Interviewer: The target is the coat protein from Fiersviridae.

Target sequence: MAAITTLSLKNFATTEVDFIPSRIDAQTGIASYNTSASSYDERSNATISITLPKTNSTRVKVKGKVSIPVMDPVITTRRIDEVIATFEFSMPKNSTLGTRRDLRAYVADFLTDTVITKAVENFESPY

Starting minibinder: SSETFNVGGLTREELIELFTEKFDEMLEILDENPDSDDDDEELMAELMALAAQMLAIFIQLMS

Here is the predicted structure of the unmutated complex.
């Protein structure tokens, strides 16, 4: 069983950055994480959202989002924009295990592809 | 150990393998609980923890 914990990552400069749990709400299915910058405008944020179907719904949705602030080049503590990445897995609850595993395998293989890296760096990364 | 899920020291290959492990664990839980919904807070918390680990791996792979 996995527990909600701090997520420790390396940025491009190889600095370790912690995304610390700030709100975990199993009733809404939303968990939120923030980096520890002194002002909220300077914090990166990550959220997880899970939807299980109610009686009449058939879809399971697992969503992830990360947001990195873009700061004013003059007033460097002022957030003027953000860079966002998301993922979503949406599956019928009654889908076969084989089909769901194929989805996972294709996603894993796709993540090794440099096409994603080039797309992000060329169009989504302001650095 | 501390309550930290640290993926910053993993290679790209190790990250993909770990992502696969976490995703397969999530799928197994969903398959074992076909009649559950979001009122099951214990199940939701478990799925949320796995999704958060997958997000961390996803972010690390993109950095």
């Amino acid at each position: 069983m996995a527990a909600i914990t701090t997520l420790s990552l390396k940025n491009f400069a190889t600095t370790e950055v912690d995304f610390i749990p700030s709100r975990i709400d199993a009733q809404t299915g939303i968990a939120s994480y923030n980096t520890s910058a002194s002002s909220y405008d300077e914090r990166s944020n990550a959220t997880i959202s899970i939807t299980l179907p109610k009686t009449n719904s058939t879809r399971v949705k697992v969503k992830g989002k990360v947001s990195i602030p873009v700061m004013d080049p003059v007033i460097t503590t002022r957030r003027i924009d953000e860079v966002i990445a998301t993922f979503e897995f949406s599956m019928p609850k009654n889908s076969t295990l084989g089909t769901r595993r194929d989805l996972r395998a294709y996603v894993a293989d796709f993540l090794t592809d440099t096409v994603i890296t080039k797309a992000v760096e060329n169009f989504e990364s302001p650095y | 150990s501390s309550e930290t899920f640290n993926v910053g020291g993993l290679t790209r290959e190790e990250l993909i393998e770990l992502f696969t492990e976490k995703f397969d664990e999530m799928l197994e839980i969903l398959d074992e609980n076909p009649d559950s919904d979001d009122d099951d807070e214990e199940l939701m918390a478990e799925l949320m923890a796995l999704a958060a680990q997958m997000l961390a791996i996803f972010i690390q792979l993109m950095s």

Designer: All structures and binding effects here are computed predictions, not experimental measurements.

Interviewer: What does D37L do, in the loop between the binder's helices?

Designer: The starting design has no reliable placement on the target, so D37 has no known partners. The predicted effect is negative. The leucine mutant cannot be placed either, leaving the cause unclear.

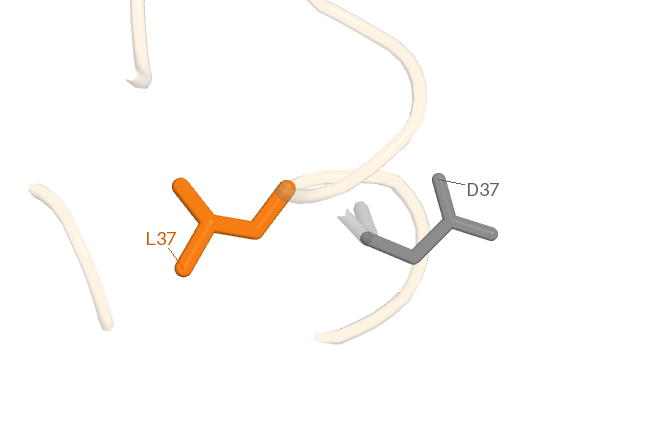
Binder replacement D37L, with the old side chain gray and the new one orange; target residues, blue in close-ups, are too distant to appear. The close-ups each come from a single predicted structure, whose polar contacts are dashed; the text counts only contacts that most of the models share.

Interviewer: And L30A, in the binder's first helix?

Designer: L30 has no assignable contacts. This mutant is less likely to bind, by the model, and offers no dependable pose to explain why.

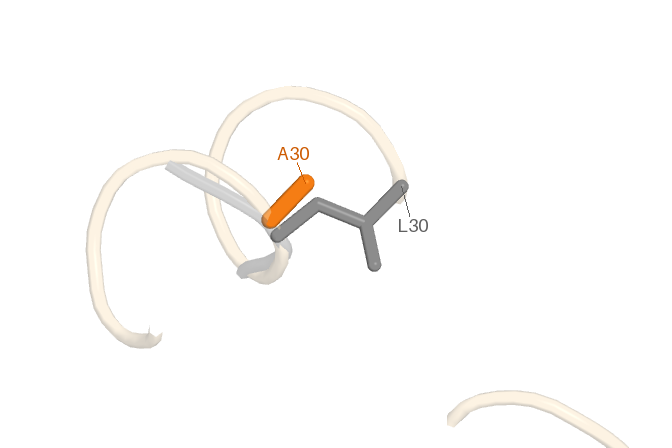
L30A, with no target residue close enough to draw.

Interviewer: What about A52I, in the second helix?

Designer: The alanine's neighbours on the target are unknown. The bulkier, branched isoleucine has a negative predicted effect, and placement stays uncertain.

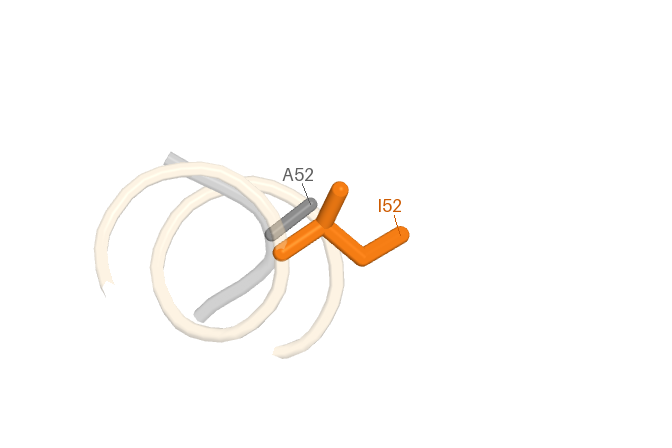
A52I, with no target residue in range.

Interviewer: Back in the first helix, how does T20Y fare?

Designer: T20 has no established partner. The model makes binding less likely with tyrosine, again without a trustworthy interface to interpret.

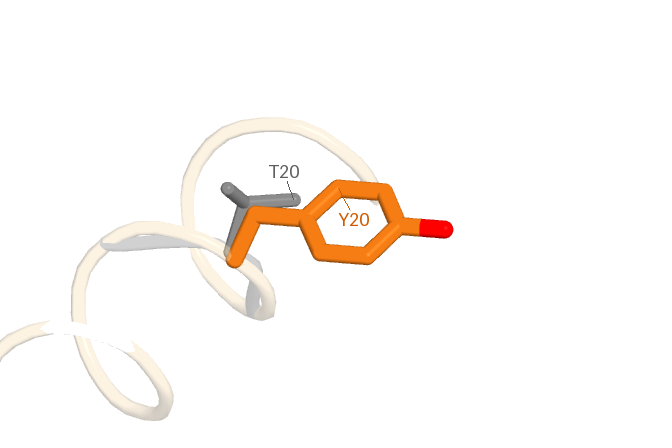
T20Y, without nearby target residues.

Interviewer: What happens with A56N, in the second helix?

Designer: I cannot say what A56 touches. The predicted effect of the polar amide is negative, and the pose remains unresolved.

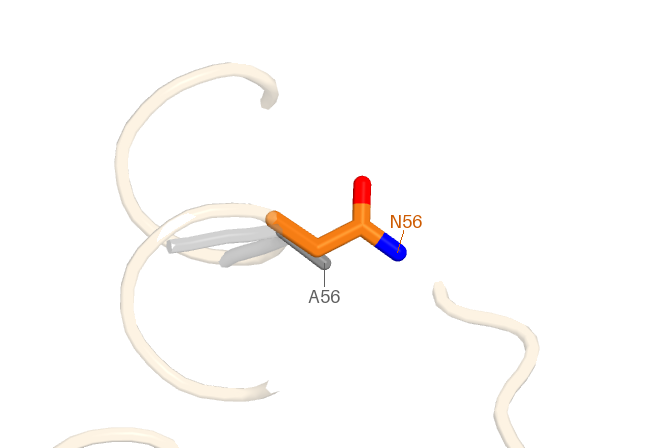
A56N, with no target residue near enough to show.

Interviewer: E41K reverses a charge in that helix. What follows?

Designer: E41's contacts are also undetermined. The mutant is less likely to bind, by the model, though without a settled pose I cannot blame any particular repulsion.

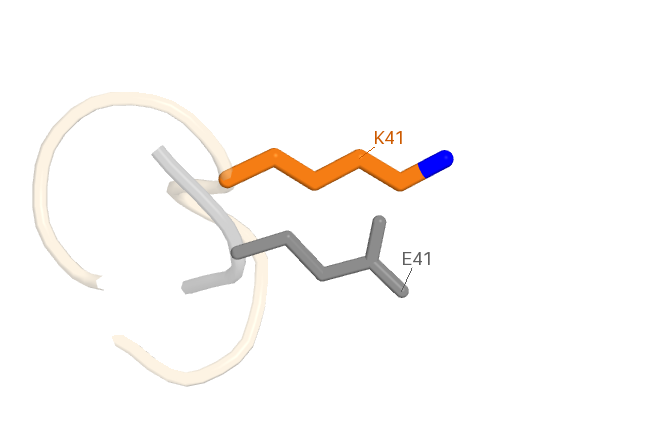
E41K, with no target residue drawn.

Interviewer: What about A52G?

Designer: It starts from the same unplaced alanine as A52I. The predicted effect is positive, and this mutant becomes the current lead. The binder now has a credible pose, with G52 grazing target L7, Y33 and I48. Since glycine helps and isoleucine hurts, I infer that the helix needs very little bulk here to lie against the target's strands.

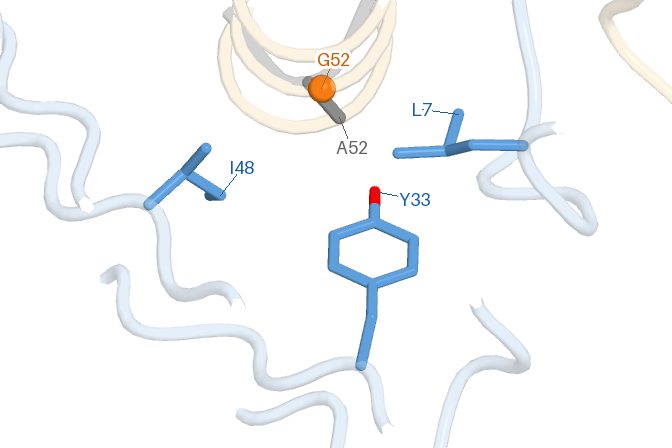
A52G beside target L7, Y33 and I48.

Interviewer: On that lead, what does A49G do?

Designer: A49, a helical turn away, rests against target A2, A3 and I4. The predicted effect is strongly negative, and the pose becomes unreliable. Glycine probably removes useful methyl packing and may loosen the helix.

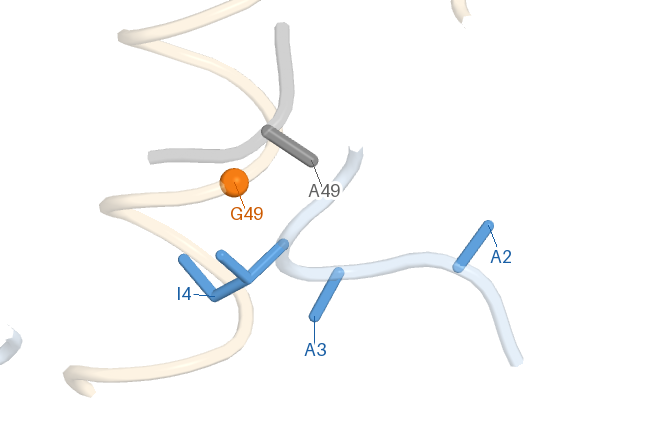
A49G beside target A2, A3 and I4.

Interviewer: And D24E, in the first helix?

Designer: D24 lies against target R104 and forms a salt bridge with it. By the model, the mutant is far less likely to bind, with no clear placement. The charge is unchanged, so glutamate's extra length may suit this pairing poorly.

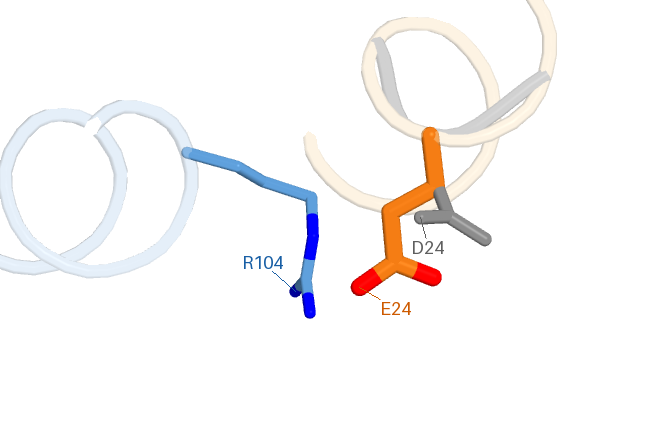
D24E with target R104.

Interviewer: What about F5Y, in the binder's opening loop?

Designer: F5 packs against target L7, while its backbone hydrogen-bonds to the backbones of target T6 and S8. The predicted effect is negative, and no dependable pose remains. The added hydroxyl may be awkward in a nonpolar contact.

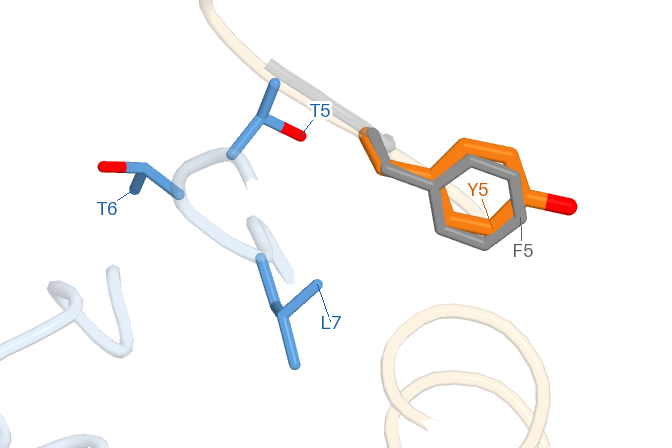
F5Y near target T5, T6 and L7.

Interviewer: How does R12M fare?

Designer: R12, in the first helix, only brushes target T117. Modelled binding becomes much less likely, and the methionine mutant cannot be placed with confidence. That faint original contact does not explain so large a loss.

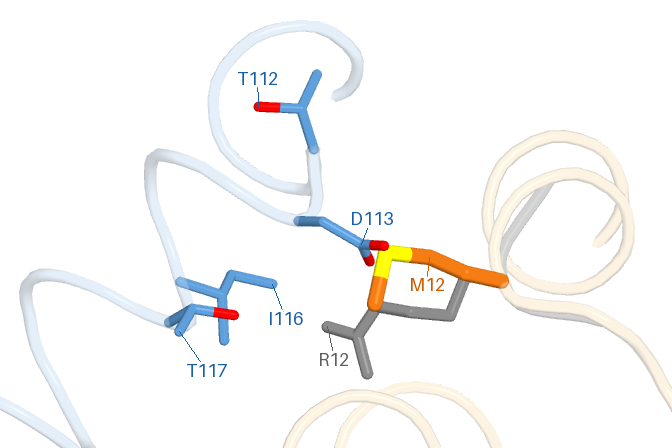
R12M with target T112, D113, I116 and T117.

Interviewer: And A45R, in the second helix?

Designer: A45 lightly touches target A2 and A26. The mutant is more likely to bind, by the model, so the current lead becomes A52G+A45R. R45 packs against target A26, and binder E41 shifts its packing from target Q27 to A26, while binder Q60 stops packing against target K10. Arginine's long stem may supply contact that alanine cannot reach.

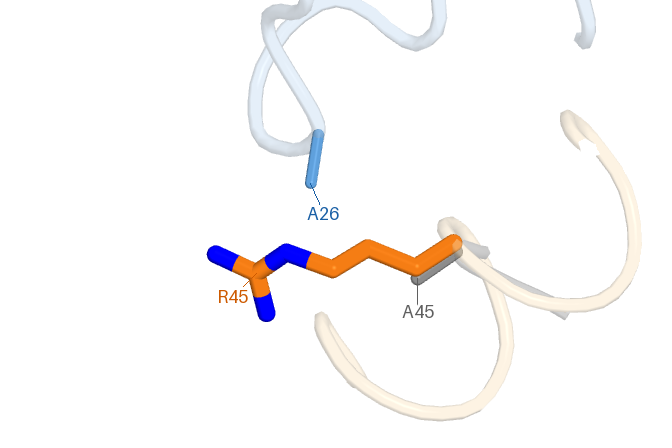
A45R beside target A26.

Interviewer: What does N33R do, in the connecting loop?

Designer: N33 just reaches target K93. The predicted effect is strongly negative, with placement now uncertain. A positive charge near that lysine could cause repulsion.

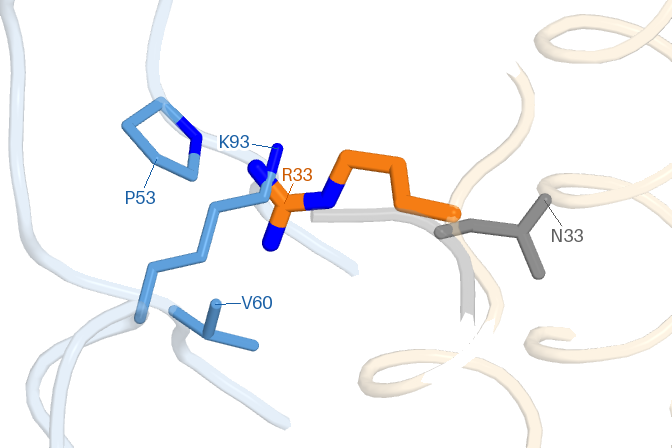
N33R with target P53, V60 and K93.

Interviewer: And D31N, late in the first helix?

Designer: D31 forms a salt bridge with target R100. Binding is far less likely in the model, and no firm pose emerges. Asparagine is similar in size but neutral, which suggests the charge matters.

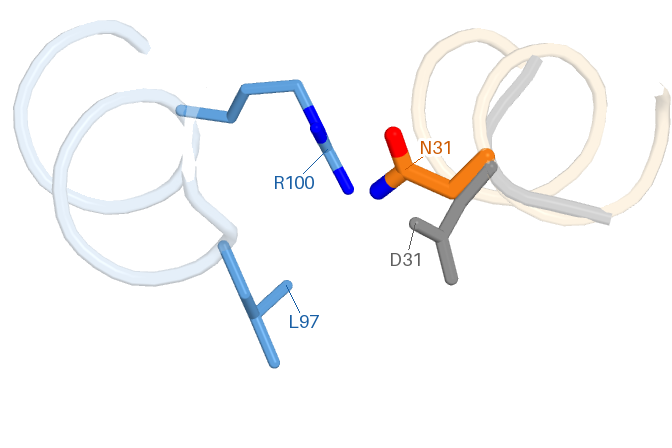
D31N with target L97 and R100.

Interviewer: What about E3I, in the opening loop?

Designer: E3 leans on target T5. Isoleucine has a large negative predicted effect and leaves the interface unresolved. A branched, nonpolar side chain may suit this end poorly, but the contact alone does not settle it.

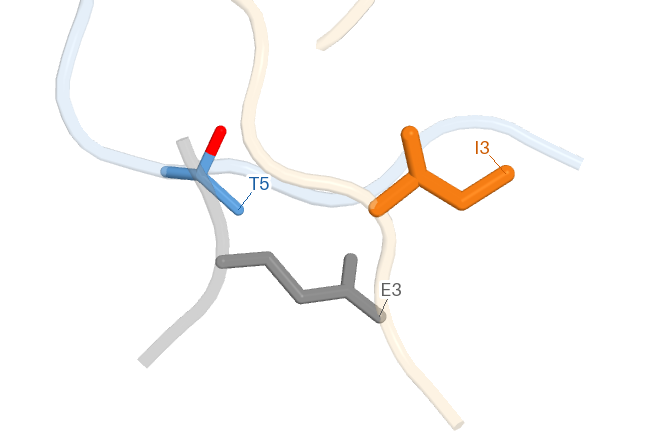
E3I with target T5.

Interviewer: How does P34Y turn out?

Designer: P34, in the connecting loop, hydrogen-bonds through its backbone to target K93. The mutant is much less likely to bind, by the model, and lacks a reliable pose. Proline's rigid ring may help shape the loop.

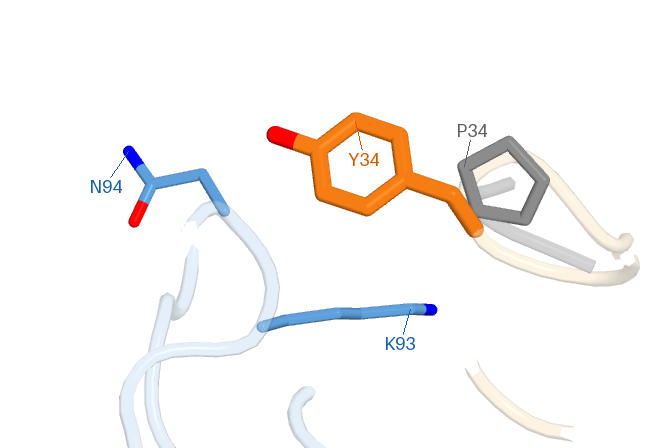
P34Y with target K93 and N94.

Interviewer: Further along that loop, what about D38M?

Designer: D38 skims target A26, Q27 and L52. The predicted effect is sharply negative, and methionine's contacts cannot be assigned. A long, nonpolar side chain may be a poor fit here.

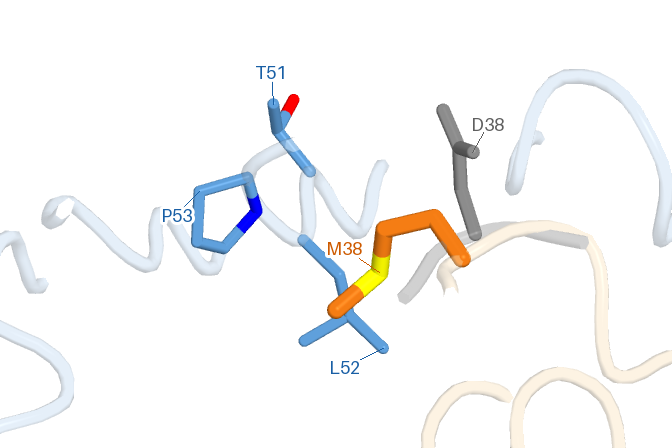
D38M with target T51, L52 and P53.

Interviewer: And D38N?

Designer: The aspartate starts with those same light contacts. This mutant is far more likely to bind, by the model, and D38N joins the current lead. N38 hydrogen-bonds to the backbones of target Q27 and L52, and its own backbone also bonds to that of L52.

Elsewhere, binder L27 gains packing against target R101, binder D37 settles against target K54, and binder D39 forms a salt bridge with that lysine. Binder E3 loses its packing with target T5, and binder P34 and E41 lose their hydrogen bonds to target K93 and Q27, respectively.

Methionine also removes the charge, so neutrality alone seems insufficient. The likely advantage is asparagine's amide, which can donate hydrogen bonds to backbone carbonyls as neither of the other side chains can.

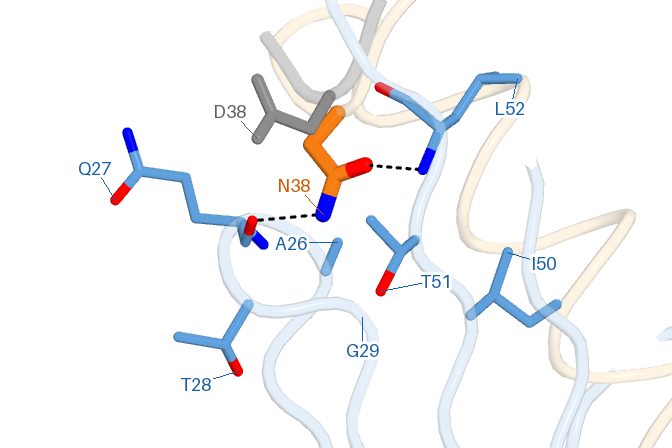
D38N among target residues including A26, Q27, I50 and L52.

Interviewer: What does S36Y do, in the same loop?

Designer: The backbone of S36 hydrogen-bonds to target K93. The predicted effect is negative. Y36 lies against target L52 and P53, and binder I16, M44 and R45 gain packing with target A108, G29 and A26, respectively. However, binder N38 loses its bond to target Q27 and its backbone pairing with target L52, and binder D37 no longer packs against target K54. The ring probably shifts the loop, costing more than the added packing returns.

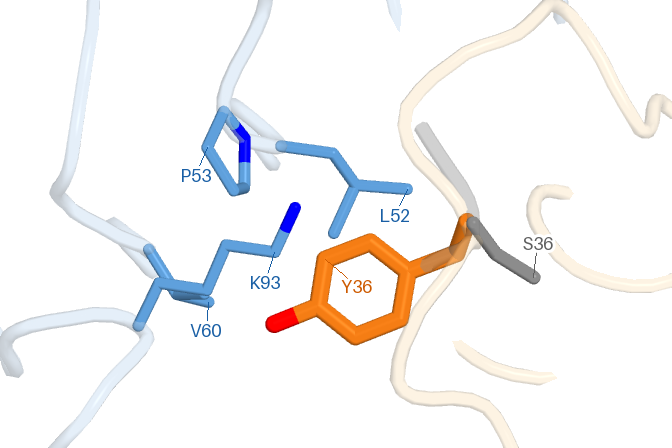
S36Y with target L52, P53, V60 and K93.

Interviewer: Which design comes out best overall?

Designer: D38N+A45R+A52G. It has a confidently predicted interface and, by the model, is far more likely to bind than the starting design.

Final sequence: SSETFNVGGLTREELIELFTEKFDEMLEILDENPDSDNDDEELMRELMALAGQMLAIFIQLMS

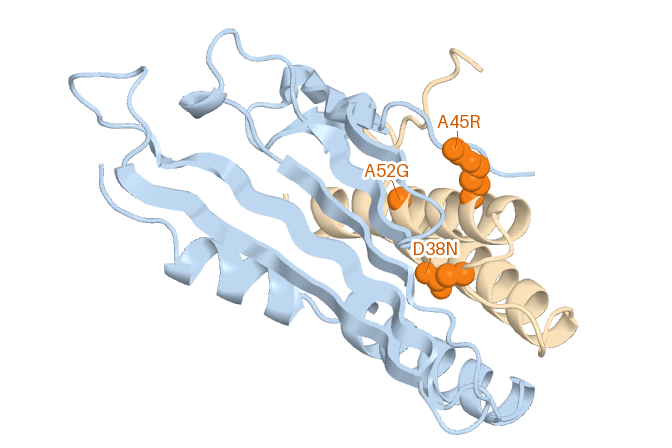
The final complex, with the target pale blue, the binder pale orange and the replacements D38N+A45R+A52G as orange spheres.

Interviewer: So what does this target want from a binder?

Designer: The predictions favor a broad nonpolar face fitted closely to its strands and helices. Binder M44, M48, L55 and F58 together cover target strand residues including I48, I50 and F87, while binder F19 and F23 meet target F89 and V107. Those roles come from the modelled structure alone, since no replacement tests them. The mutants favor small residues along the second helix, with glycine at binder position 52 but alanine at 49. Arginine is preferred to alanine at 45, although its packing against target A26 is not evident in the final design.

Around that face, the predictions favor precise polar contacts. Binder F5 and V7 pair with the target's backbone around S8, and binder R12 bonds to the backbone of target L111. Binder D24 and E28 supply negative charge near target R101, with D24 also bridging target R104, while binder D37 and D39 pair with target K54. The largest predicted gain comes from a short hydrogen-bond donor, asparagine, at binder position 38.

On the binder, the predictions argue against bulk at 36 or 52, a longer acid at 24, a neutral amide at 31, arginine at 33 and methionine at 38. They also favor keeping E3, F5, R12 and P34, even where the visible contacts look modest.